Minibinder design against a DUF3368 domain-containing protein

The target was a DUF3368 domain-containing protein from Chromatiaceae, and the binder was a helical minibinder of 75 residues.

Target sequence: MATISNTSPLLYLHQTRRLDLLRRIYGQVSVAPAVLSELQAGAALGISVPNLSDIEWLTPEQVRHPQLMPLVTDLGPGETETIALGLEHPASLLILDDMLARRIARAAGQRVTGTLGVLLKVKRLGLLDNVTVAVADLRSAGMWIGDERATNIIAQAGEDPQAQEPDAS

Starting binder: DREAIRKYDRFVAGLKRKAKRVSGRKRAVVERIIRVAEGARPLLFELNARRVYAYMRYAVHRKLEKHGIPVDPDI

Co-folded model of the target and the binder:
């Protein structure tokens, strides 16, 4: 139903020219105020970021219950507000990359995916041909993806270098 | 959800007992956690109570661990 994205998925999908894939699979995507501020701060430093004034399907959404947030000080403000919005929208999907943020959200019973999960979904839907290239592009853009995680995602996409050879049926 | 509300109230009561067993900076941390948890209690009635409880409990456990405060069984 509602999809709410943190900064990292927006930034790296934008920088690898794959941001429109979010629109194609989720339609409207909500952005917390802190996520907007983080993107604006990146722009001020000369980082290429999505410009939400130009992207109608990325909708800023206010956190209505700020009392949910004071205890989570070991996350970035974008992550904290994304989780808080998710608590306000019980059928929502959260797009989070940080391991702690994902653990907190899942412990709270929230539906969670990440940038790599988005790549797997668009691959399954036939909207992306090569997850291996997309993962390499994300790493080149600066997204931290460990070798084990990269290998596992590529294998899940059916693109393992040792993947099943063509059937001889 | 009456069970989630009861669990939340027991959880807060456990934090109050913890505050009495710690002192100094650690007590101040626990007392701030209690104020936040009490301030969040109305959300059990406005939002999904089970999710609010699970979120708050996890966040509190993380905060206590970060400050070297043992998590008691009743929290």
């Amino acid at each position: 139903m509602a999809t709410i994205s943190n900064t990292s998925p927006l930034l790296y999908l934008h920088q690898t020219r794959r941001l429109d894939l979010l629109r194609r699979i989720y339609g409207q995507v909500s952005v917390a105020p802190a996520v907007l501020s983080e993107l604006q701060a990146g722009a001020a430093l000369g980082i290429s970021v999505p410009n939400l004034s130009d992207i109608e399907w990325l909708t800023p959404e206010q956190v209505r219950h700020p009392q949910l947030m004071p205890l989570v000080t070991d996350l970035g403000p974008g992550e904290t507000e994304t989780i808080a919005l998710g608590l306000e929208h019980p059928a929502s999907l959260l797009i989070l990359d940080d391991m702690l943020a994902r653990r907190i959200a899942r412990a709270a019973g929230q539906r969670v995916t990440g940038t790599l999960g988005v790549l797997l979904k668009v691959k399954r839907l036939g909207l992306l041909d090569n997850v291996t290239v997309a993962v390499a592009d994300l790493r080149s853009a600066g997204m931290w993806i460990g070798d084990e995680r990269a290998t596992n995602i590529i294998a899940q996409a059916g693109e393992d270098p040792q993947a099943q050879e063509p059937d001889a049926s | 959800d009456r069970e989630a509300i009861r669990k939340y109230d027991r959880f807060v009561a456990g934090l109050k007992r913890k505050a009495k067993r710690v002192s100094g900076r650690k007590r101040a941390v626990v007392e701030r956690i209690i104020r936040v948890a009490e301030g969040a209690r109305p959300l059990l009635f406005e939002l999904n109570a089970r999710r609010v409880y699970a979120y708050m409990r996890y966040a509190v456990h993380r905060k206590l661990e970060k400050h070297g405060i043992p998590v008691d069984p009743d929290i």

The target site included a hydrophobic patch (Leu68, Leu71, Val72, Ile83, Leu87, Ile104 and Ala108), along with His65, Asp74 and Pro90. All structures and binding effects here were computed, not measured. Each variant was built on the template, the best design up to that point, and every edited residue belonged to the binder.

1. Isoleucine went in place of Arg51, and valine in place of Lys63. Arg51 had hydrogen-bonded to the target backbone at Pro90 and Gly109, while Lys63 had only grazed target Leu71 and Thr73. Predicted binding against the template: weaker. Val63 met Leu71 and Ile51 rested on Pro90, but the hydrogen bonds were gone, a likely cost.

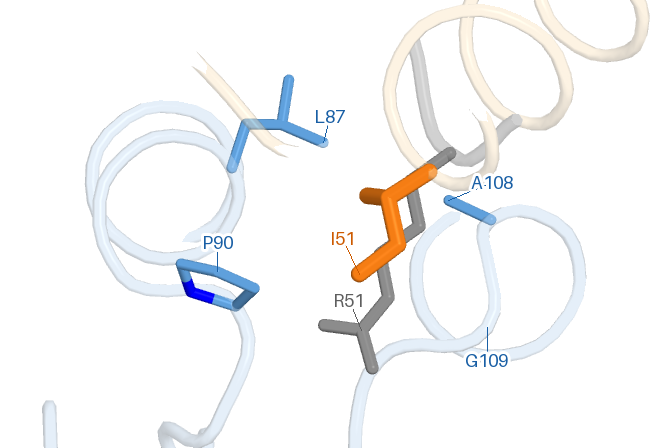
Isoleucine in place of Arg51 near target Pro90 and Gly109, with the old side chain gray, the new one orange and target residues blue. These views use one predicted model apiece and draw its polar contacts as dashes; the text counts only contacts that most of the models share.

2. Tyrosine went in place of Val36, which had touched target Pro70 and Leu71, and threonine in place of Tyr55. Tyr55 had lain against target Leu68, Val72, Ile83, Leu87 and Ile104, hydrogen-bonding to the Leu68 backbone. With these edits, predicted affinity fell sharply. No reliable binding arrangement emerged, and the effects of the two edits could not be separated.

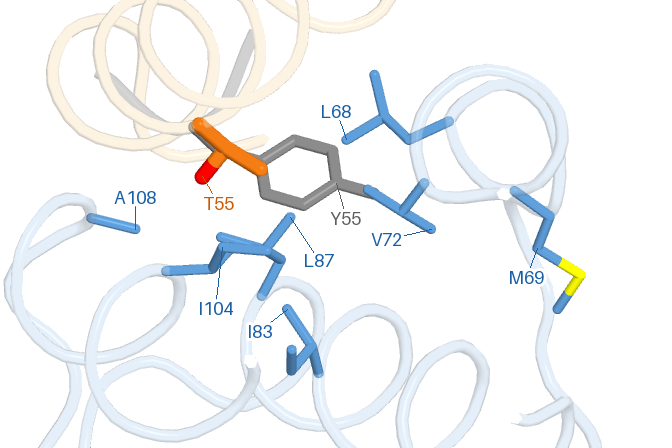
Threonine in place of Tyr55, with target Leu68, Ile83, Leu87 and Ile104.

3. Threonine in place of Tyr55, the residue spanning the hydrophobic patch, was tried alone. This variant was expected to bind less tightly than the template. Thr55 scarcely reached target Leu87, Ile104 and Ala108, and both the Leu68 hydrogen bond and binder Arg62's salt bridge to target Asp74 disappeared. Threonine was probably too short. The milder loss suggested that Tyr36 had added to the damage in variant 2.

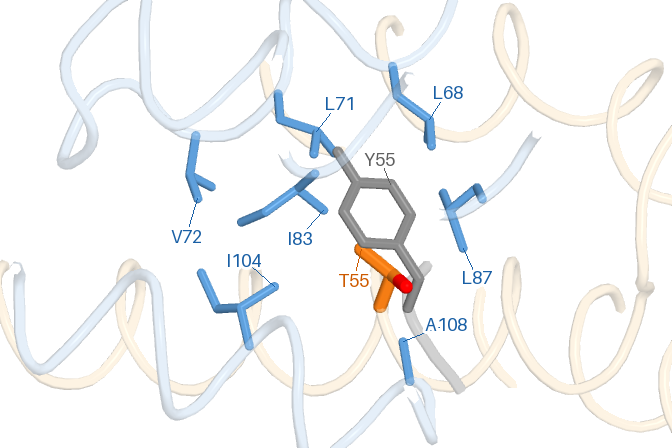
Threonine in place of Tyr55, with target Leu87, Ile104 and Ala108.

4. Isoleucine in place of Arg51, the backbone-bonding residue, was paired with tryptophan in place of Arg62, which had formed a salt bridge with target Asp74 and touched Leu100. Following these edits, the target was predicted to be bound worse than by the template. Trp62 lay against Asp74 and Leu100 with no charge to offer, and Ile51 again lacked the hydrogen bonds. Either loss could have been responsible.

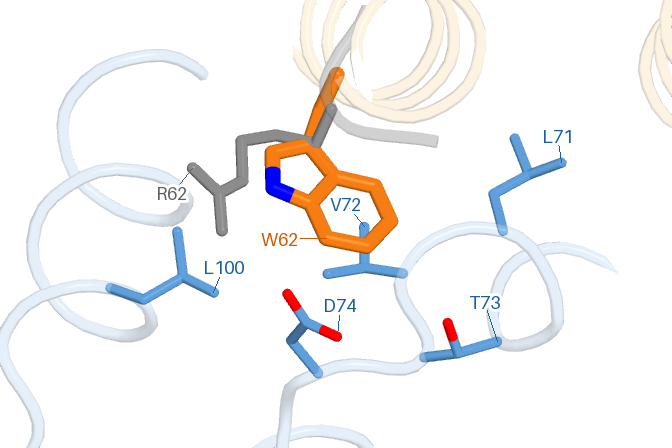
Tryptophan in place of Arg62, with target Asp74 and Leu100.

5. Phenylalanine went in place of Arg51, which had touched target Pro90 and Ala108 besides bonding to the backbone. Introducing it greatly lowered predicted binding. The complex could not be modeled with confidence. A rigid ring with no hydrogen-bond donor probably suited this stretch of target backbone poorly.

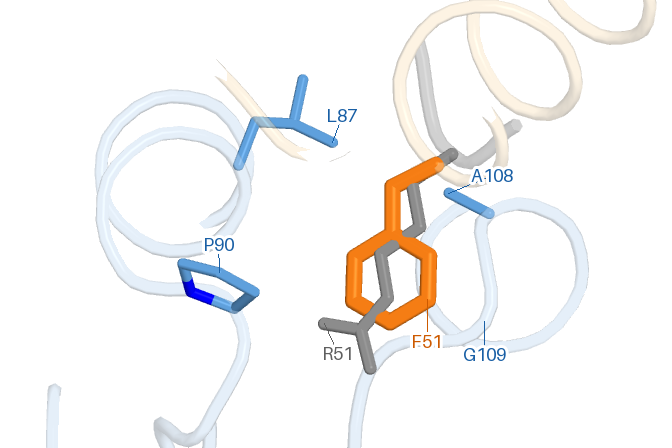
Phenylalanine in place of Arg51, with target Pro90, Ala108 and Gly109.

6. Phenylalanine went in place of Met56, which had just brushed target Leu71. Computed binding against the template: much stronger. Phe56 settled against target Leu68 and Leu71, and binder Leu47 also reached Leu68. The broad ring probably buried leucine surface that methionine had left uncovered. This variant became the template.

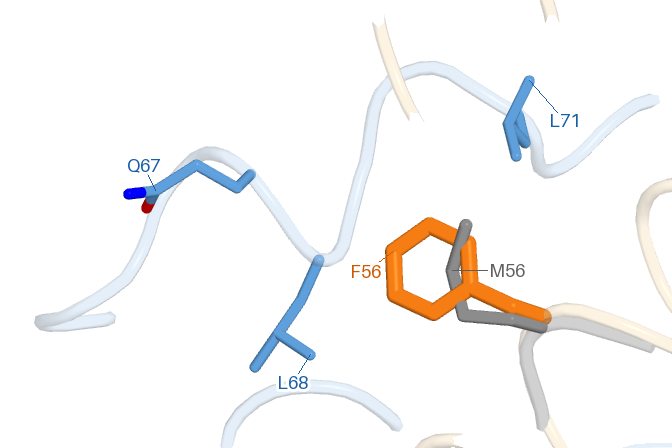
Phenylalanine in place of Met56, with target Leu68 and Leu71.

7. Histidine went in place of Pro42, which had made no lasting contact with the target. With this edit, modeled affinity fell. His42 reached target Gln67 and other contacts formed, but binder Phe56 and Leu47 lost target Leu68, and Val36 lost target Pro70. Removing the proline may have shifted the second helix and disturbed more valuable packing.

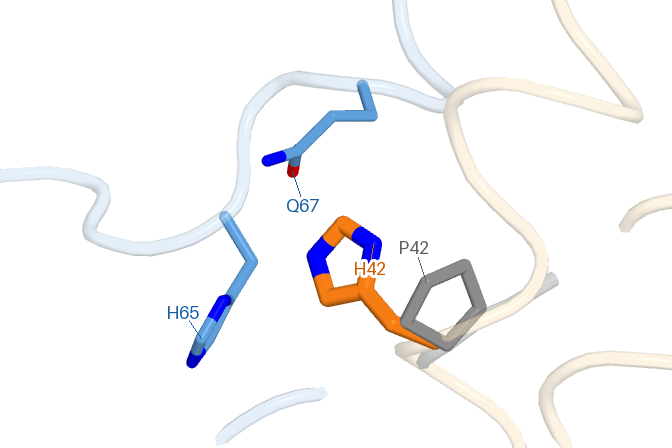
Histidine in place of Pro42, with target His65 and Gln67.

8. Asparagine went in place of Leu47, a loop residue touching target Leu68 and Glu88, and glutamate in place of Lys66, a salt-bridge partner of target Asp74. The variant was expected to bind far less tightly than the template. It yielded no dependable model of the complex. Lost hydrophobic packing and repulsion from Asp74 were both plausible causes.

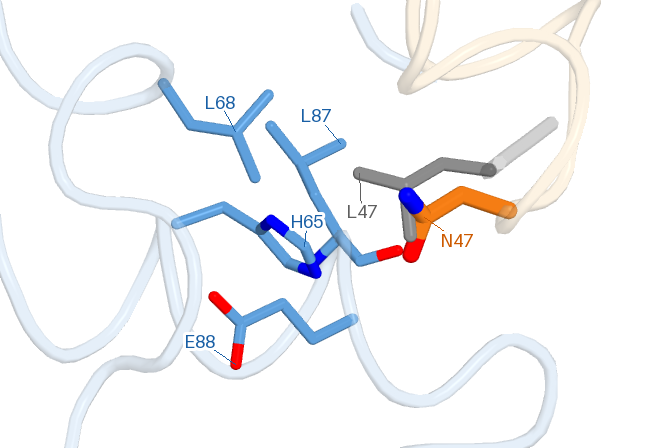
Asparagine in place of Leu47, with target Leu68 and Glu88.

9. Phenylalanine went in place of Tyr58, which had rested on target Ile104 and Ala107. Following this edit, the target was predicted to be bound about as well as by the template. Phe58 kept those contacts and added target Arg103, suggesting that the hydroxyl mattered little. The template retained tyrosine.

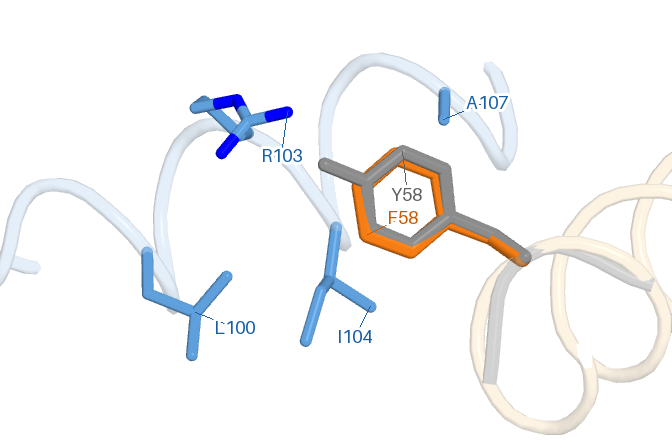
Phenylalanine in place of Tyr58, with target Arg103, Ile104 and Ala107.

10. Valine went in place of Ile5, which had no steady target contact, and glutamine in place of Arg51, still bonded to the target backbone at Pro90 and Gly109. Introducing the pair raised predicted binding. Gln51 preserved those hydrogen bonds, binder Asn48 gained contact with Pro90, and binder Ala54 with target Ala108. A shorter, neutral donor may have let the helix sit closer, although an indirect effect of Val5, also off the interface, could not be excluded. Both edits entered the template.

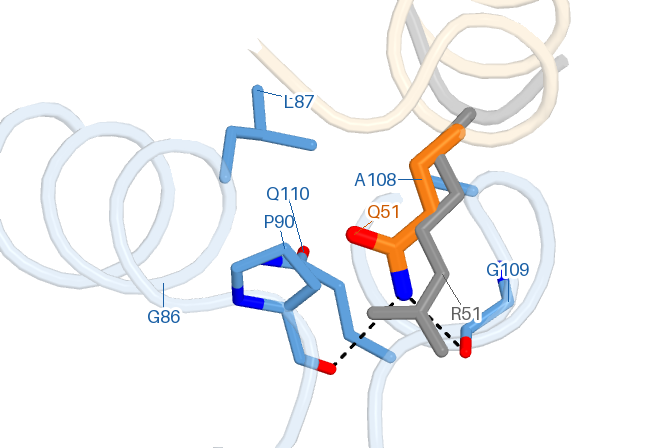
Glutamine in place of Arg51, with target Pro90, Ala108 and Gly109.

11. Leucine went in place of Ala59, which had hardly reached target Leu71 and Val72. Predicted binding against the template: stronger. Leu59 contacted both, as well as target Ile104, and binder Arg62 gained hydrogen bonds to target Thr73. Although Tyr55 lost its contact with Val72, the larger side chain probably filled a hydrophobic gap. The edit was carried forward.

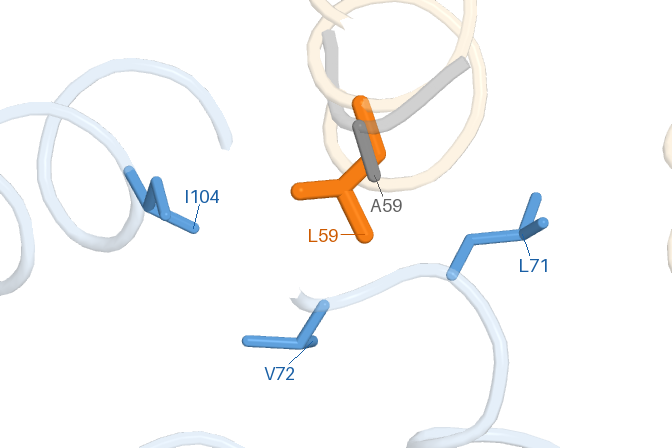
Leucine in place of Ala59, with target Leu71, Val72 and Ile104.

12. Threonine in place of Tyr55 was tried on the new template, where the tyrosine had touched target Leu68, Ile83, Leu87, Ile104 and Ala108. With this edit, computed affinity fell. Thr55 kept Leu68, Leu87 and Ala108 but lost Ile83, Ile104 and the backbone hydrogen bond. The added packing nearby apparently did not replace tyrosine's reach.

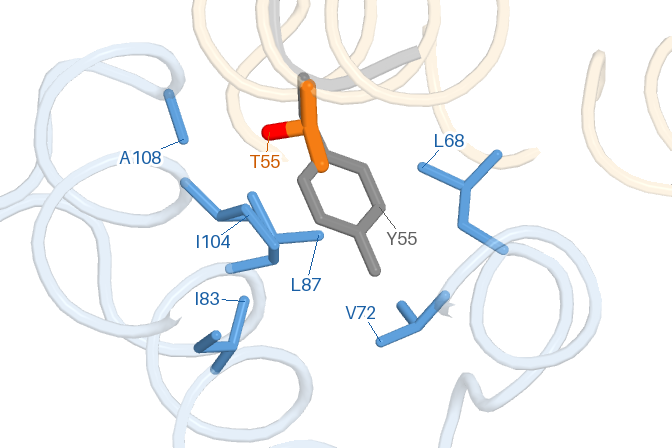
Threonine in place of Tyr55, with target Leu68, Ile83, Leu87, Ile104 and Ala108.

13. Methionine went in place of Glu46, which had hydrogen-bonded to target His65. This variant was expected to bind about as well as the template. Met46 leaned on His65 instead, so the hydrogen bond seemed dispensable. The edit was not kept.

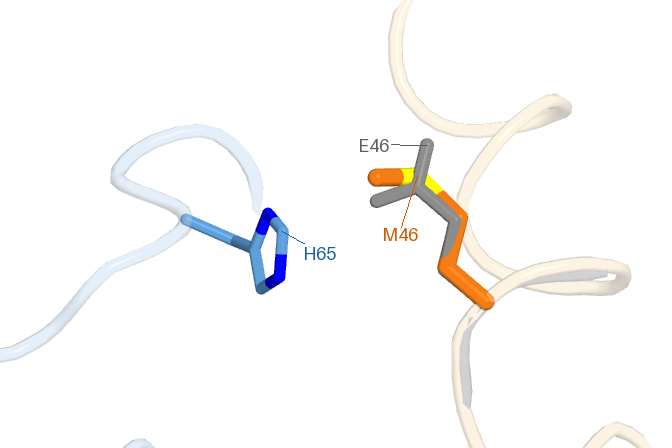
Methionine in place of Glu46, with target His65.

14. Asparagine went in place of Tyr58, whose ring had covered target Ile104 and Ala107. Following this edit, the target was predicted to be bound worse than by the template. Asn58 only skimmed those residues, and binder Tyr55, Phe56 and Leu59 each lost some packing. Together with variant 9, this suggested that the ring's bulk supported the surrounding interface.

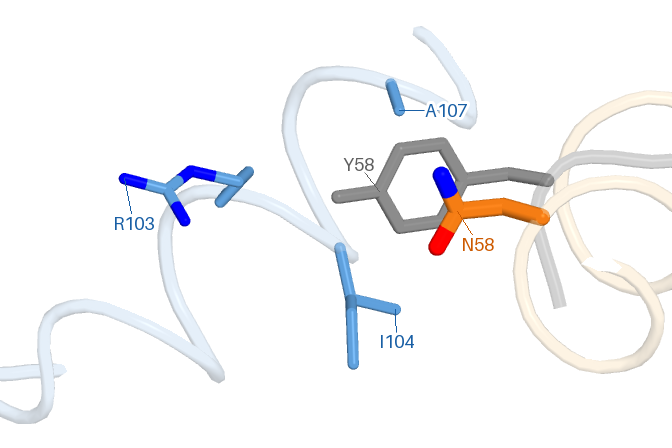
Asparagine in place of Tyr58, with target Ile104 and Ala107.

15. Aspartate went in place of Glu46, the hydrogen-bond partner of target His65, and methionine in place of Leu47, which had touched target His65, Leu68 and Glu88. Introducing them left predicted binding essentially intact. Asp46 made no lasting contact, while Met47 kept leucine's partners and added target Leu87. Both edits may have been neutral, or they may have offset each other. Neither was kept.

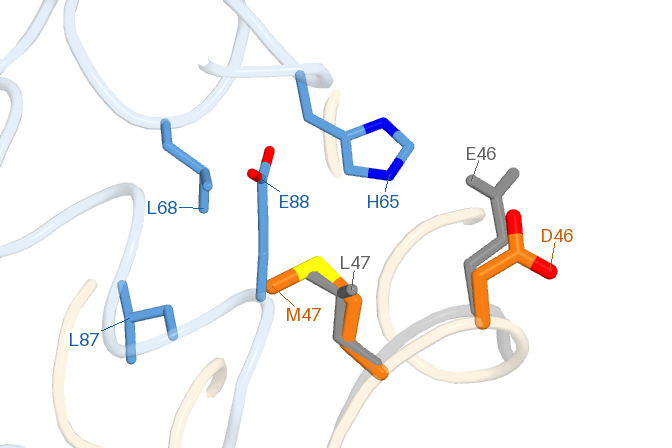
Aspartate in place of Glu46 and methionine in place of Leu47, with target His65, Leu68, Leu87 and Glu88.

The best design was variant 11, carrying Val5, Gln51, Phe56 and Leu59. It had a confidently modeled interface and was predicted to bind far better than the starting binder.

Final binder: DREAVRKYDRFVAGLKRKAKRVSGRKRAVVERIIRVAEGARPLLFELNARQVYAYFRYLVHRKLEKHGIPVDPDI

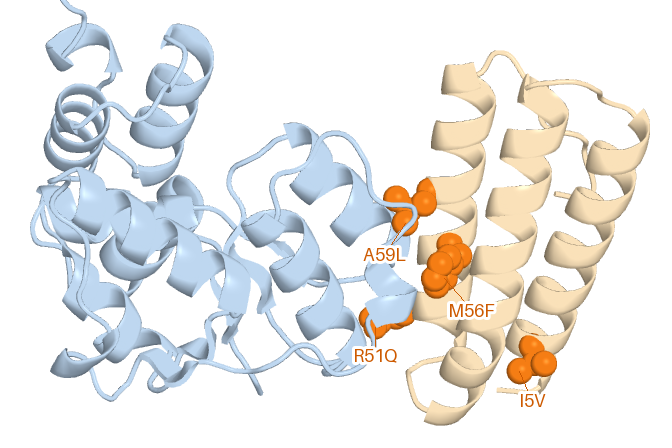
The final complex, with the target pale blue, the binder pale orange and side chains that differ from the start as orange spheres.

The predictions favored filling the target's hydrophobic patch from the binder's third helix: tyrosine at 55, phenylalanine at 56, an aromatic ring at 58 and leucine at 59. Binder Val36, Leu43 and either leucine or methionine at 47 extended that packing, while position 46 was tolerant. At the polar edges, the favored design had a hydrogen-bond donor at 51, glutamine, facing the target backbone near Gly109. It also kept positive Arg62 and Lys66 beside target Asp74, though neither was tested alone.

The predictions argued against small polar residues at binder positions 55 and 58, hydrophobic residues at 51, and histidine in place of Pro42. Tyrosine at 36, tryptophan at 62, asparagine at 47 and glutamate at 66 were also suspect, but appeared only alongside other edits.